# Mutations in a nanobody against a bacterial DUF4242 domain-containing protein

The target is a bacterial DUF4242 domain-containing protein: MKKHFICTHTYMSDEIKDKFFEDTKNLTDKELFDGMKTEKAELLQHWMGTEDFFYCHWYAEDEDAIFSALEQMGMNDVMVTLPTETQRYVSYDTLTGQPMVNPADLTK

The starting nanobody, numbered sequentially rather than by an antibody scheme: EVQLVESGGGLVQAGGSLRLFCAASGFIFSNATMSWLRQAPGKRREWVALIYRRGRTNYADSVKDRFTISRDNAKNTVSLQMNSLKPEDTAIYFCARIEPGGGNGFGPPKIYWGQGTQVTVSS

Folding the sequences together gives this model.
């Protein structure tokens, strides 16, 4: 049902980025993540470097569900979002001790 | 090879309308996120409108309710309807394809540009 996505985000402009940072300077990580949660999509991880783009890890039914969740927090007016669906998710907290399978080999 | 060819620019009086077109080739158009950007003389290039592969759109605040982006996957075209034009809309307008970096979403987003079409709005 839900799938793992890596979303690449970039801000619409430097002006929008600066306003967003000012408007959200007191927003906590819990408020941000909880505000992004819907029945069909939830934000699980966020990675930001020093460049004008960043990544989020979404667990969602499809990319439309991601955009709907982003709309809840007004994010679609702030940033471009480029979802990439993935078929293999592995986290240190979910290790099984089993060999990993290349998703491409499942379609042979 | 990726090709994006813009057309429909020209000179128009303030309050008028223009419709821009972008013919795309060299990639799977229906999977692409497409955009219009513009660059006014002496200014940095700015985005104007964006349309995702499933049809969701976003607009710069300066053009909301005046501009409409649309796509035709059968013809591999993106268009920009521009209404209520203002002199500050004067710019070269570029059609763009935006994709996640690294092929699998890792890395900076990559943007491919057309040659641009001039829009001039006189007062």
């Amino acid at each position: 049902m839900k799938k793992h996505f890596i979303c690449t985000h970039t801000y619409m402009s430097d002006e929008i980025k600066d306003k967003f940072f000012e408007d959200t300077k007191n927003l906590t990580d819990k408020e941000l993540f909880d505000g992004m949660k819907t029945e069909k999509a939830e934000l699980l991880q966020h990675w930001m470097g020093t460049e004008d783009f960043f990544y989020c890890h979404w667990y969602a039914e499809d990319e439309d569900a991601i955009f709907s969740a982003l709309e809840q927090m007004g994010m679609n007016d702030v940033m471009v979002t480029l979802p990439t669906e993935t078929q293999r998710y592995v986290s240190y907290d979910t290790l099984t001790g089993q060999p990993m399978v290349n998703p491409a080999d499942l379609t042979k | 090879e990726v090709q994006l060819v813009e057309s429909g620019g020209g000179l128009v009086q303030a309050g008028g309308s223009l419709r821009l077109f972008c013919a795309a080739s060299g990639f799977i158009f229906s999977n692409a996120t497409m955009s219009w950007l513009r660059q006014a003389p002496g200014k940095r290039r700015e985005w104007v409108a964006l349309i995702y592969r499933r049809g969701r759109t976003n607009y710069a605040d300066s053009v909301k309710d005046r501009f409409t982006i649309s796509r035709d996957n059968a013809k591999n075209t993106v268009s920009l309807q521009m209404n209520s034009l203002k002199p500050e809309d004067t710019a070269i307008y570029f059609c763009a394809r935006i994709e996640p970096g690294g092929g699998n979403g890792f890395g900076p987003p990559k943007i491919y540009w057309g040659q641009g079409t001039q829009v001039t709005v006189s007062s």

All structures and binding outcomes here come from computation, not from experiment.

1. Relative to the starting design, our first parent, tyrosine in place of Asn104 and histidine in place of Pro109 make a poorer predicted binder. In CDR3, Pro109 lies against the target's Thr8, Thr10, Phe53 and Leu82, while Asn104 only grazes target Thr84. A polar imidazole may suit the proline's site badly, but the mutant cannot be placed reliably on the target, so its contacts offer no explanation.

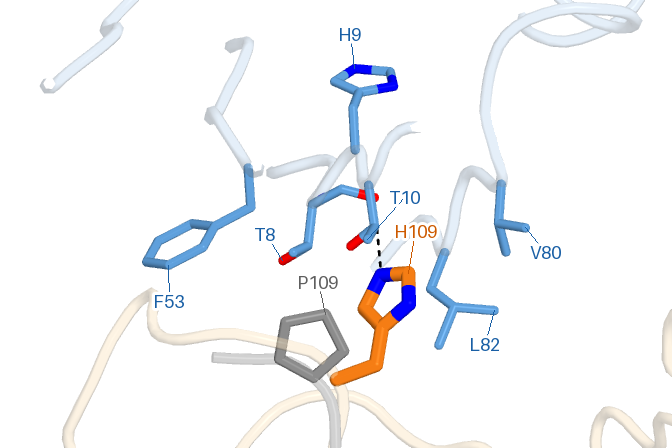
Histidine in place of Pro109 near target Thr8, Thr10, Phe53 and Leu82, with the old side chain gray, the new one orange and target residues blue. The close-ups each come from a single predicted structure, whose polar contacts are dashed; the text counts only contacts that most of the models share.

2. The mutant with alanine in place of Asn58 and valine in place of Ile98 is predicted to gain affinity, and becomes the parent. In CDR2, Asn58 touches target Met12 and hydrogen-bonds to the backbone of target Asn76, whereas alanine only skims Asn76 and Asp77. Val98 keeps the CDR3 contact with target Leu82. Framework Trp47 now reaches target Thr10 and Val80 as Pro109 leaves Thr10, so the smaller side chains may let the surfaces settle differently.

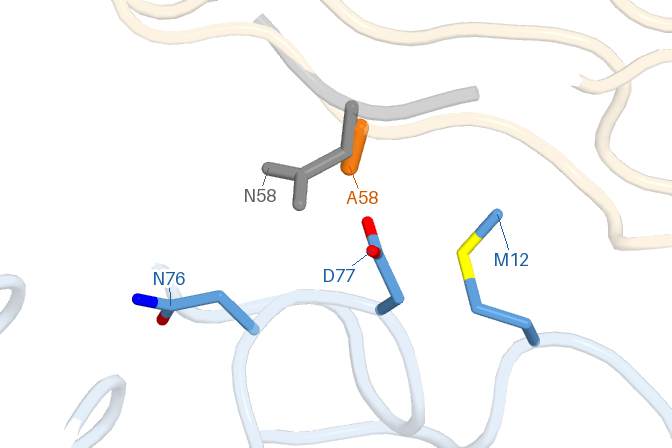
Alanine in place of Asn58, with target Met12, Asn76 and Asp77.

3. The binder bearing phenylalanine in place of Pro109 is expected to hold the target less well than the parent. The ring keeps target Thr8 and Leu82, adds His9, Thr10 and Val80, and gives up Phe53. Despite some new packing elsewhere, Val98 leaves target Leu82, Phe106 leaves target Ile6, and Gly105 loses its backbone hydrogen bond to target Thr8. The bulky ring probably displaces the rest of CDR3.

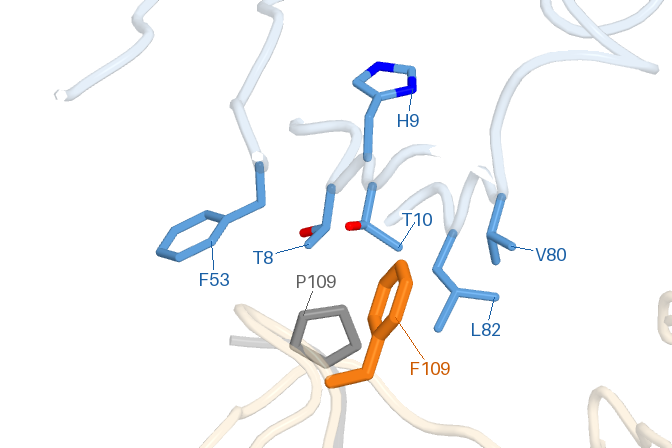
Phenylalanine in place of Pro109, with target Thr8, His9, Thr10, Phe53, Val80 and Leu82.

4. With aspartate in place of Met34 and proline in place of Phe106, predicted affinity falls far below the parent's. Proline still meets target Ile6 and Tyr55, but neighbouring Gly105 loses its hydrogen bond to target Thr8, and the binder's Asp61 comes close to the like-charged target Asp77. Position 34 in CDR1 makes no lasting target contact either way. It usually faces a nanobody's core, where a charge would be costly, so either mutation could be responsible.

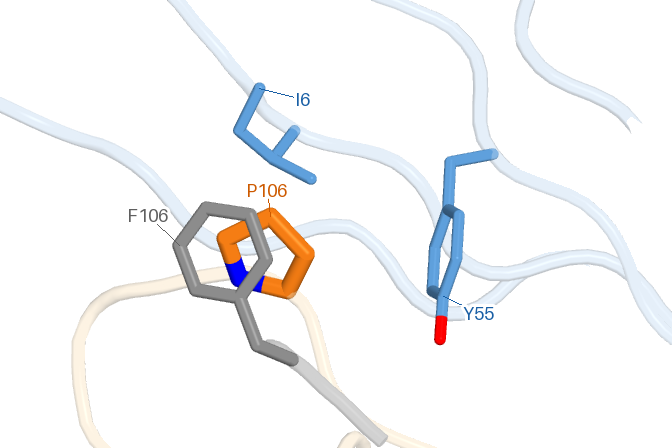
Proline in place of Phe106, with target Ile6 and Tyr55.

5. Compared with the parent, isoleucine in place of Val98 and tyrosine in place of Lys110 give a much poorer predicted binder. Isoleucine touches target Leu82 just as valine does, and neither residue at 110 engages the target steadily. Target Thr10 passes from the binder's Trp47 back to Pro109, reversing the exchange in mutant 2. That hints at a link with position 98, but hardly explains so large a loss.

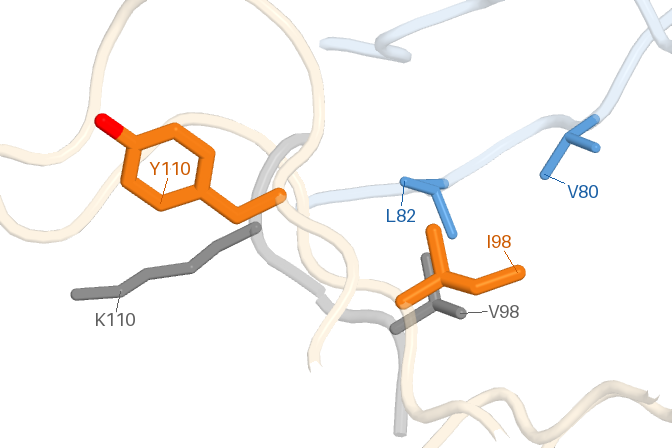
Isoleucine in place of Val98 and tyrosine in place of Lys110, with target Val80 and Leu82.

6. The mutant with arginine in place of Ala58 is predicted to lose a great deal of affinity. Alanine sits lightly beside target Asn76 and Asp77, and the arginine mutant has no trustworthy placement on the target. The nearby aspartate might seem to invite a positive charge, but there may be too little room for so long a side chain.

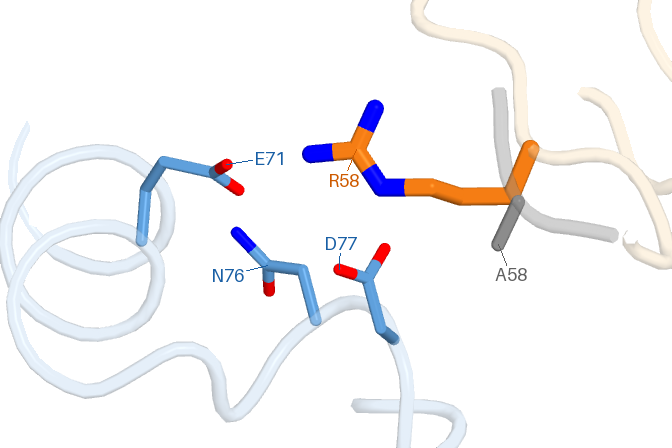
Arginine in place of Ala58, with target Glu71, Asn76 and Asp77.

7. The binder carrying methionine in place of Pro100 is modelled to bind far more weakly than the parent. Proline rests on target Leu82; methionine keeps that contact and extends to Thr8 and Thr10, while the binder's Trp47 loses Thr10. The added reach may not repay the loss of a ring that stiffens CDR3, and it seems to come at the tryptophan's expense.

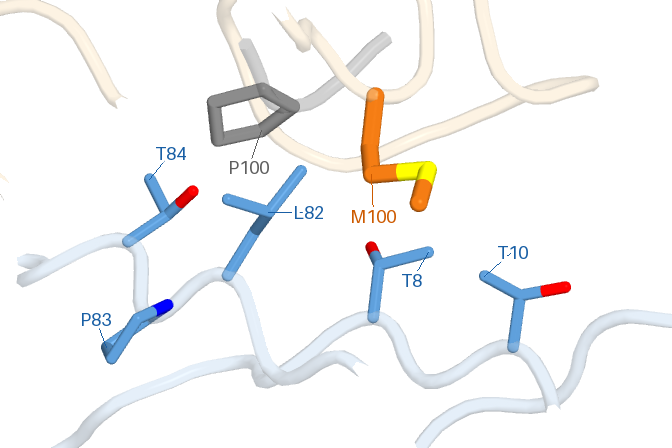
Methionine in place of Pro100, with target Thr8, Thr10 and Leu82.

8. With arginine in place of Val98 and alanine in place of Pro108, computed affinity drops below the parent's. Position 98 shifts from target Leu82 to Val80, while alanine keeps the proline's contact with target Phe53. In the framework, Trp47 comes off target Thr10 and Val80, and Lys64 loses its salt bridge to target Asp77. A charge on this apolar patch is a plausible cause, though the alanine may contribute.

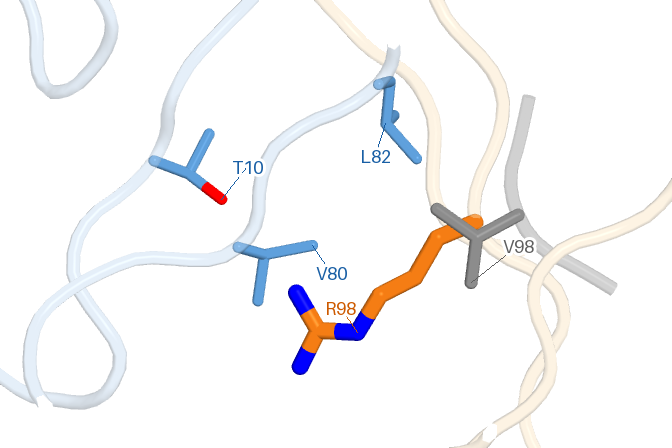
Arginine in place of Val98, with target Thr10, Val80 and Leu82.

9. Relative to the parent, valine in place of Pro108 makes a far weaker predicted binder. Valine still lies against target Phe53, and Phe106 even gains a backbone hydrogen bond to target Tyr55. However, the binder's Trp47, Leu50 and Pro109 lose target Thr10, Met12 and Leu82, respectively. Such scattered losses suggest that Pro108 sets a loop shape on which the wider interface depends.

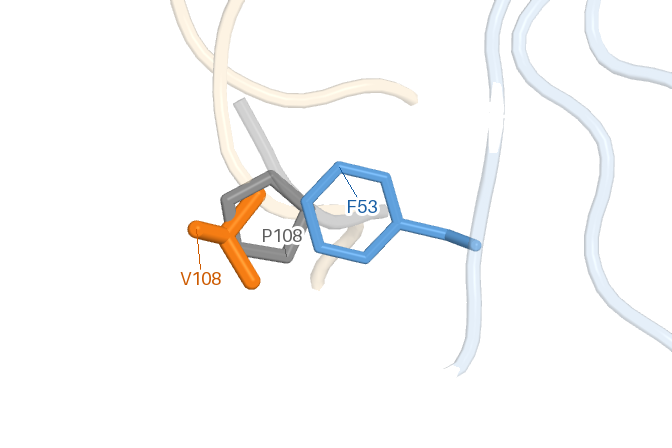
Valine in place of Pro108, with target Phe53.

10. The mutant with asparagine in place of Ala58 is expected to lose affinity. This reversion replaces alanine's glancing contacts with the original hydrogen bond to the backbone of target Asn76, which perhaps does not repay the cost of stripping water from the amide. Because Val98 stays put, the comparison shows that alanine is preferred in its own right.

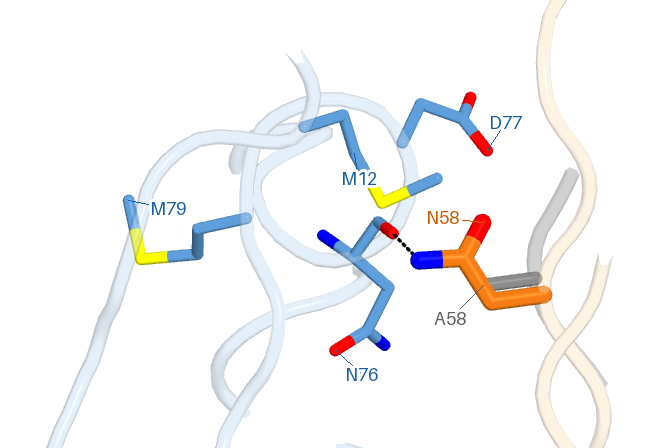
Asparagine in place of Ala58, with target Met12, Asn76, Asp77 and Met79.

11. The binder bearing tyrosine in place of Arg56 is predicted to hold the target better than the parent, and is carried forward. Arginine at this CDR2 position lies only against target Phe67, whereas tyrosine covers Asp64, Phe67 and Ser68 along the helix. Framework Lys64 also gains packing against target Asp77. A flat, rigid ring probably fits this helical face better than a flexible charged chain.

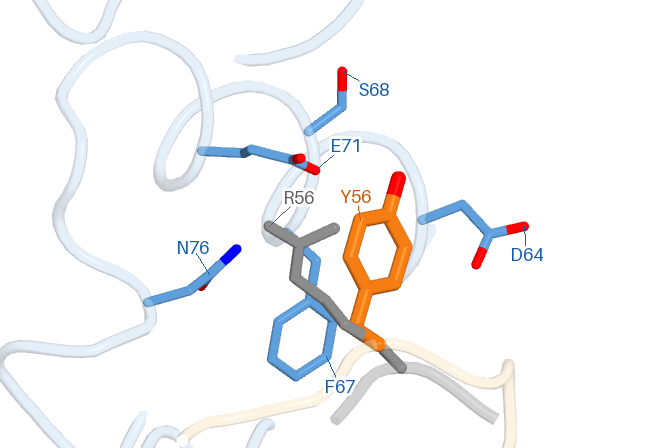
Tyrosine in place of Arg56, with target Asp64, Phe67, Ser68 and Glu71.

12. With lysine in place of Arg53 and isoleucine in place of Gly107, predicted affinity is sharply reduced from the new parent's. Arg53 forms a salt bridge with target Glu63, and the Gly107 backbone hydrogen-bonds to target Tyr55. The modelled complex is too uncertain to show what becomes of either. A branched residue could forbid a backbone conformation open to glycine, but this pair alone cannot assign the loss.

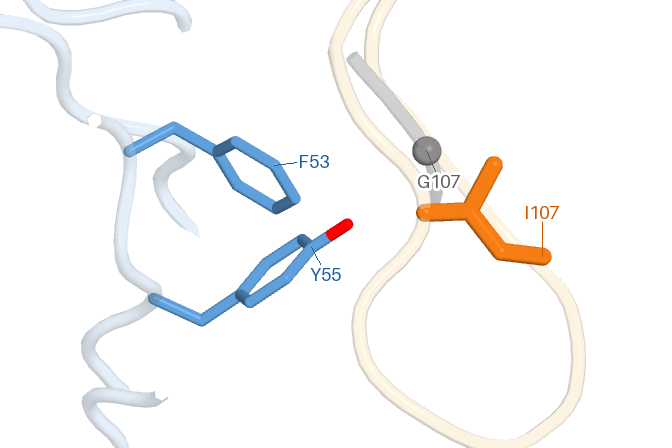
Isoleucine in place of Gly107, with target Phe53 and Tyr55.

13. Against the parent, arginine in place of Tyr56 and leucine in place of Val98 yield a much poorer predicted binder. Arginine keeps target Phe67 but gives up Asp64 and Ser68, while leucine still touches target Leu82. The binder's Tyr59 loses a backbone hydrogen bond to target Asp77, Lys64 loses its packing there, and Pro109 leaves target Leu82. Undoing mutant 11 presumably explains part of the drop, and the larger residue at 98 may add to it.

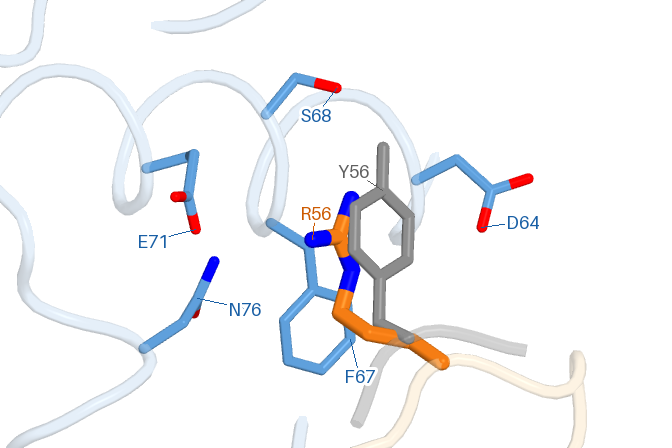
Arginine in place of Tyr56, with target Asp64, Phe67 and Ser68.

14. The mutant with arginine in place of Ala58 and alanine in place of Pro100 is computed to lose affinity heavily. Ala58, which in this parent rests on target Met12, gives way to a side chain that meets Asn76 and forms a salt bridge with Glu71. Ala100 scarcely reaches the proline's partner, target Leu82. New hydrogen bonds appear elsewhere, but Leu50 leaves target Met12, Tyr56 leaves target Ser68, and Tyr59 loses its bond to target Asp77. The polar gains apparently cannot make up for these losses.

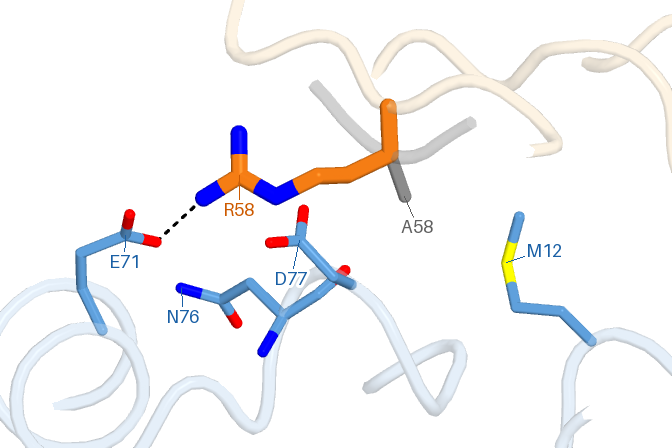
Arginine in place of Ala58, with target Met12, Glu71, Asn76 and Asp77.

15. The binder with phenylalanine in place of Pro100 and isoleucine in place of Pro108 is expected to bind far less well than the parent. The prolines sit on target Leu82 and Phe53, respectively, and no dependable arrangement emerges for their replacements. Together with mutants 7 and 9, this suggests that extra hydrophobic bulk cannot substitute for proline's restraint at these positions.

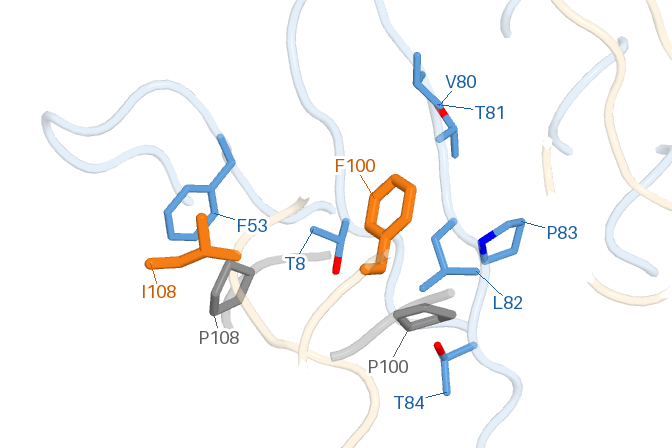
Phenylalanine in place of Pro100 and isoleucine in place of Pro108, with target Thr8, Phe53 and Leu82.

16. With tyrosine in place of Arg54 and tryptophan in place of Pro108, modelled affinity is lower than the parent's. Tyrosine lies against target Glu63 and Asp64 but cannot keep arginine's salt bridge to Asp64. Tryptophan covers target Asp52 as well as Phe53, while the binder's Pro109 comes off Phe53. Either the lost charge pair or the altered loop could account for the decline.

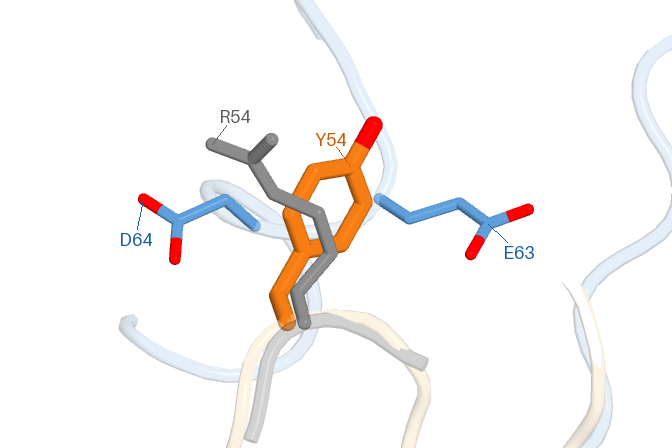
Tyrosine in place of Arg54, with target Glu63 and Asp64.

17. Relative to the parent, glycine in place of Arg54 and isoleucine in place of Pro109 make a better predicted binder, and both are kept. Glycine gives up the salt bridge and hardly meets target Asp64. Isoleucine retains target Thr8 and Leu82 and trades Phe53 for Thr10, without the losses elsewhere in CDR3 seen with phenylalanine. It may fit this strand surface better, or glycine may relax the CDR2 turn; neither is tested alone.

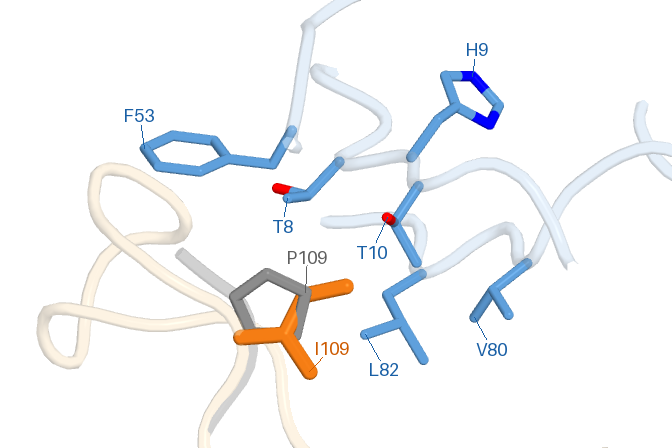
Isoleucine in place of Pro109, with target Thr8, Thr10, Phe53 and Leu82.

18. The mutant with threonine in place of Leu50 is predicted to suffer a large loss of affinity. This CDR2 leucine spans target Met12 and Val80, whereas the shorter, more polar threonine only brushes Val80. Trp47 gains a backbone hydrogen bond with target Met12, but Ala58 shifts from Met12 to Asn76, and Tyr59 loses its bond to target Asp77. Leucine seems to supply hydrophobic filling that also keeps its neighbours in position.

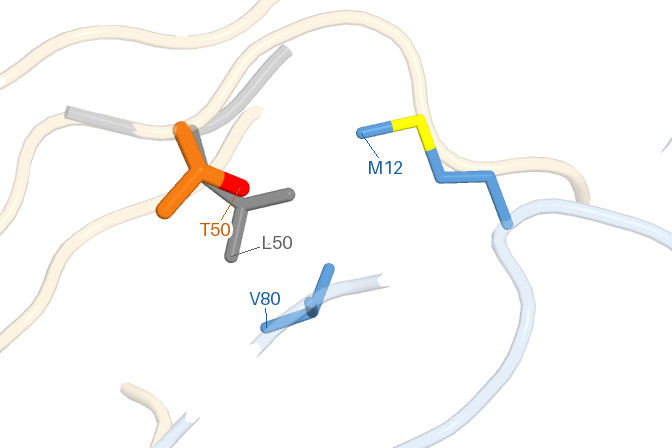
Threonine in place of Leu50, with target Met12 and Val80.

19. The binder bearing lysine in place of Arg53 is expected to hold the target about as well as the parent, which is retained. Both side chains form the salt bridge with target Glu63, so either positive residue appears to serve. This points to isoleucine at 107 as the likelier cause of the loss in mutant 12.

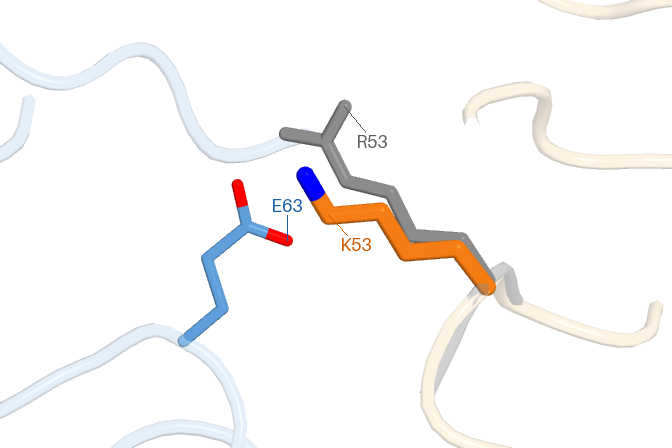
Lysine in place of Arg53, with target Glu63.

The best design is mutant 17, which has a confidently modelled interface and is predicted to bind far better than the starting nanobody. It carries glycine in place of Arg54, tyrosine in place of Arg56, alanine in place of Asn58, valine in place of Ile98 and isoleucine in place of Pro109.

Its sequence is: EVQLVESGGGLVQAGGSLRLFCAASGFIFSNATMSWLRQAPGKRREWVALIYRGGYTAYADSVKDRFTISRDNAKNTVSLQMNSLKPEDTAIYFCARVEPGGGNGFGPIKIYWGQGTQVTVSS

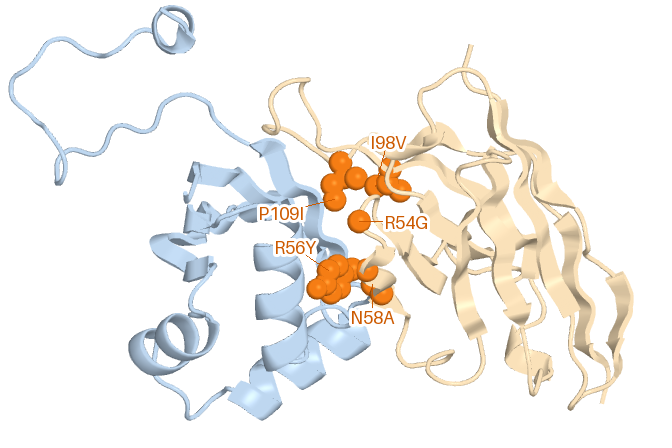
The whole final complex, with the target pale blue, the binder pale orange and the side chains that differ from the start as orange spheres.

On the target's strands and the adjoining Met12, the predictions favor closely fitted apolar side chains. The binder's Trp47 and Leu50 cover target Met12 and Val80, while Thr33, Val98, Pro100 and Ile109 gather around target Leu82. Along the target helix, they favor tyrosine at 56, which joins the binder's Tyr52 on target Phe67, and accept arginine or lysine at 53 opposite target Glu63. Position 58 does best as a small alanine, and the salt bridge from 54 is dispensable, at least when glycine there accompanies Ile109.

In CDR3, the predictions favor keeping Pro100, Pro108 and the stretch from Gly105 to Gly107, whose backbone bonds to target Thr8 and Tyr55. They argue against an aromatic ring at 109, a short polar residue at 50, asparagine or arginine at 58 and, less certainly, anything larger than valine at 98. An added contact on this target is seldom favored if it disturbs the packing and backbone hydrogen bonds around it.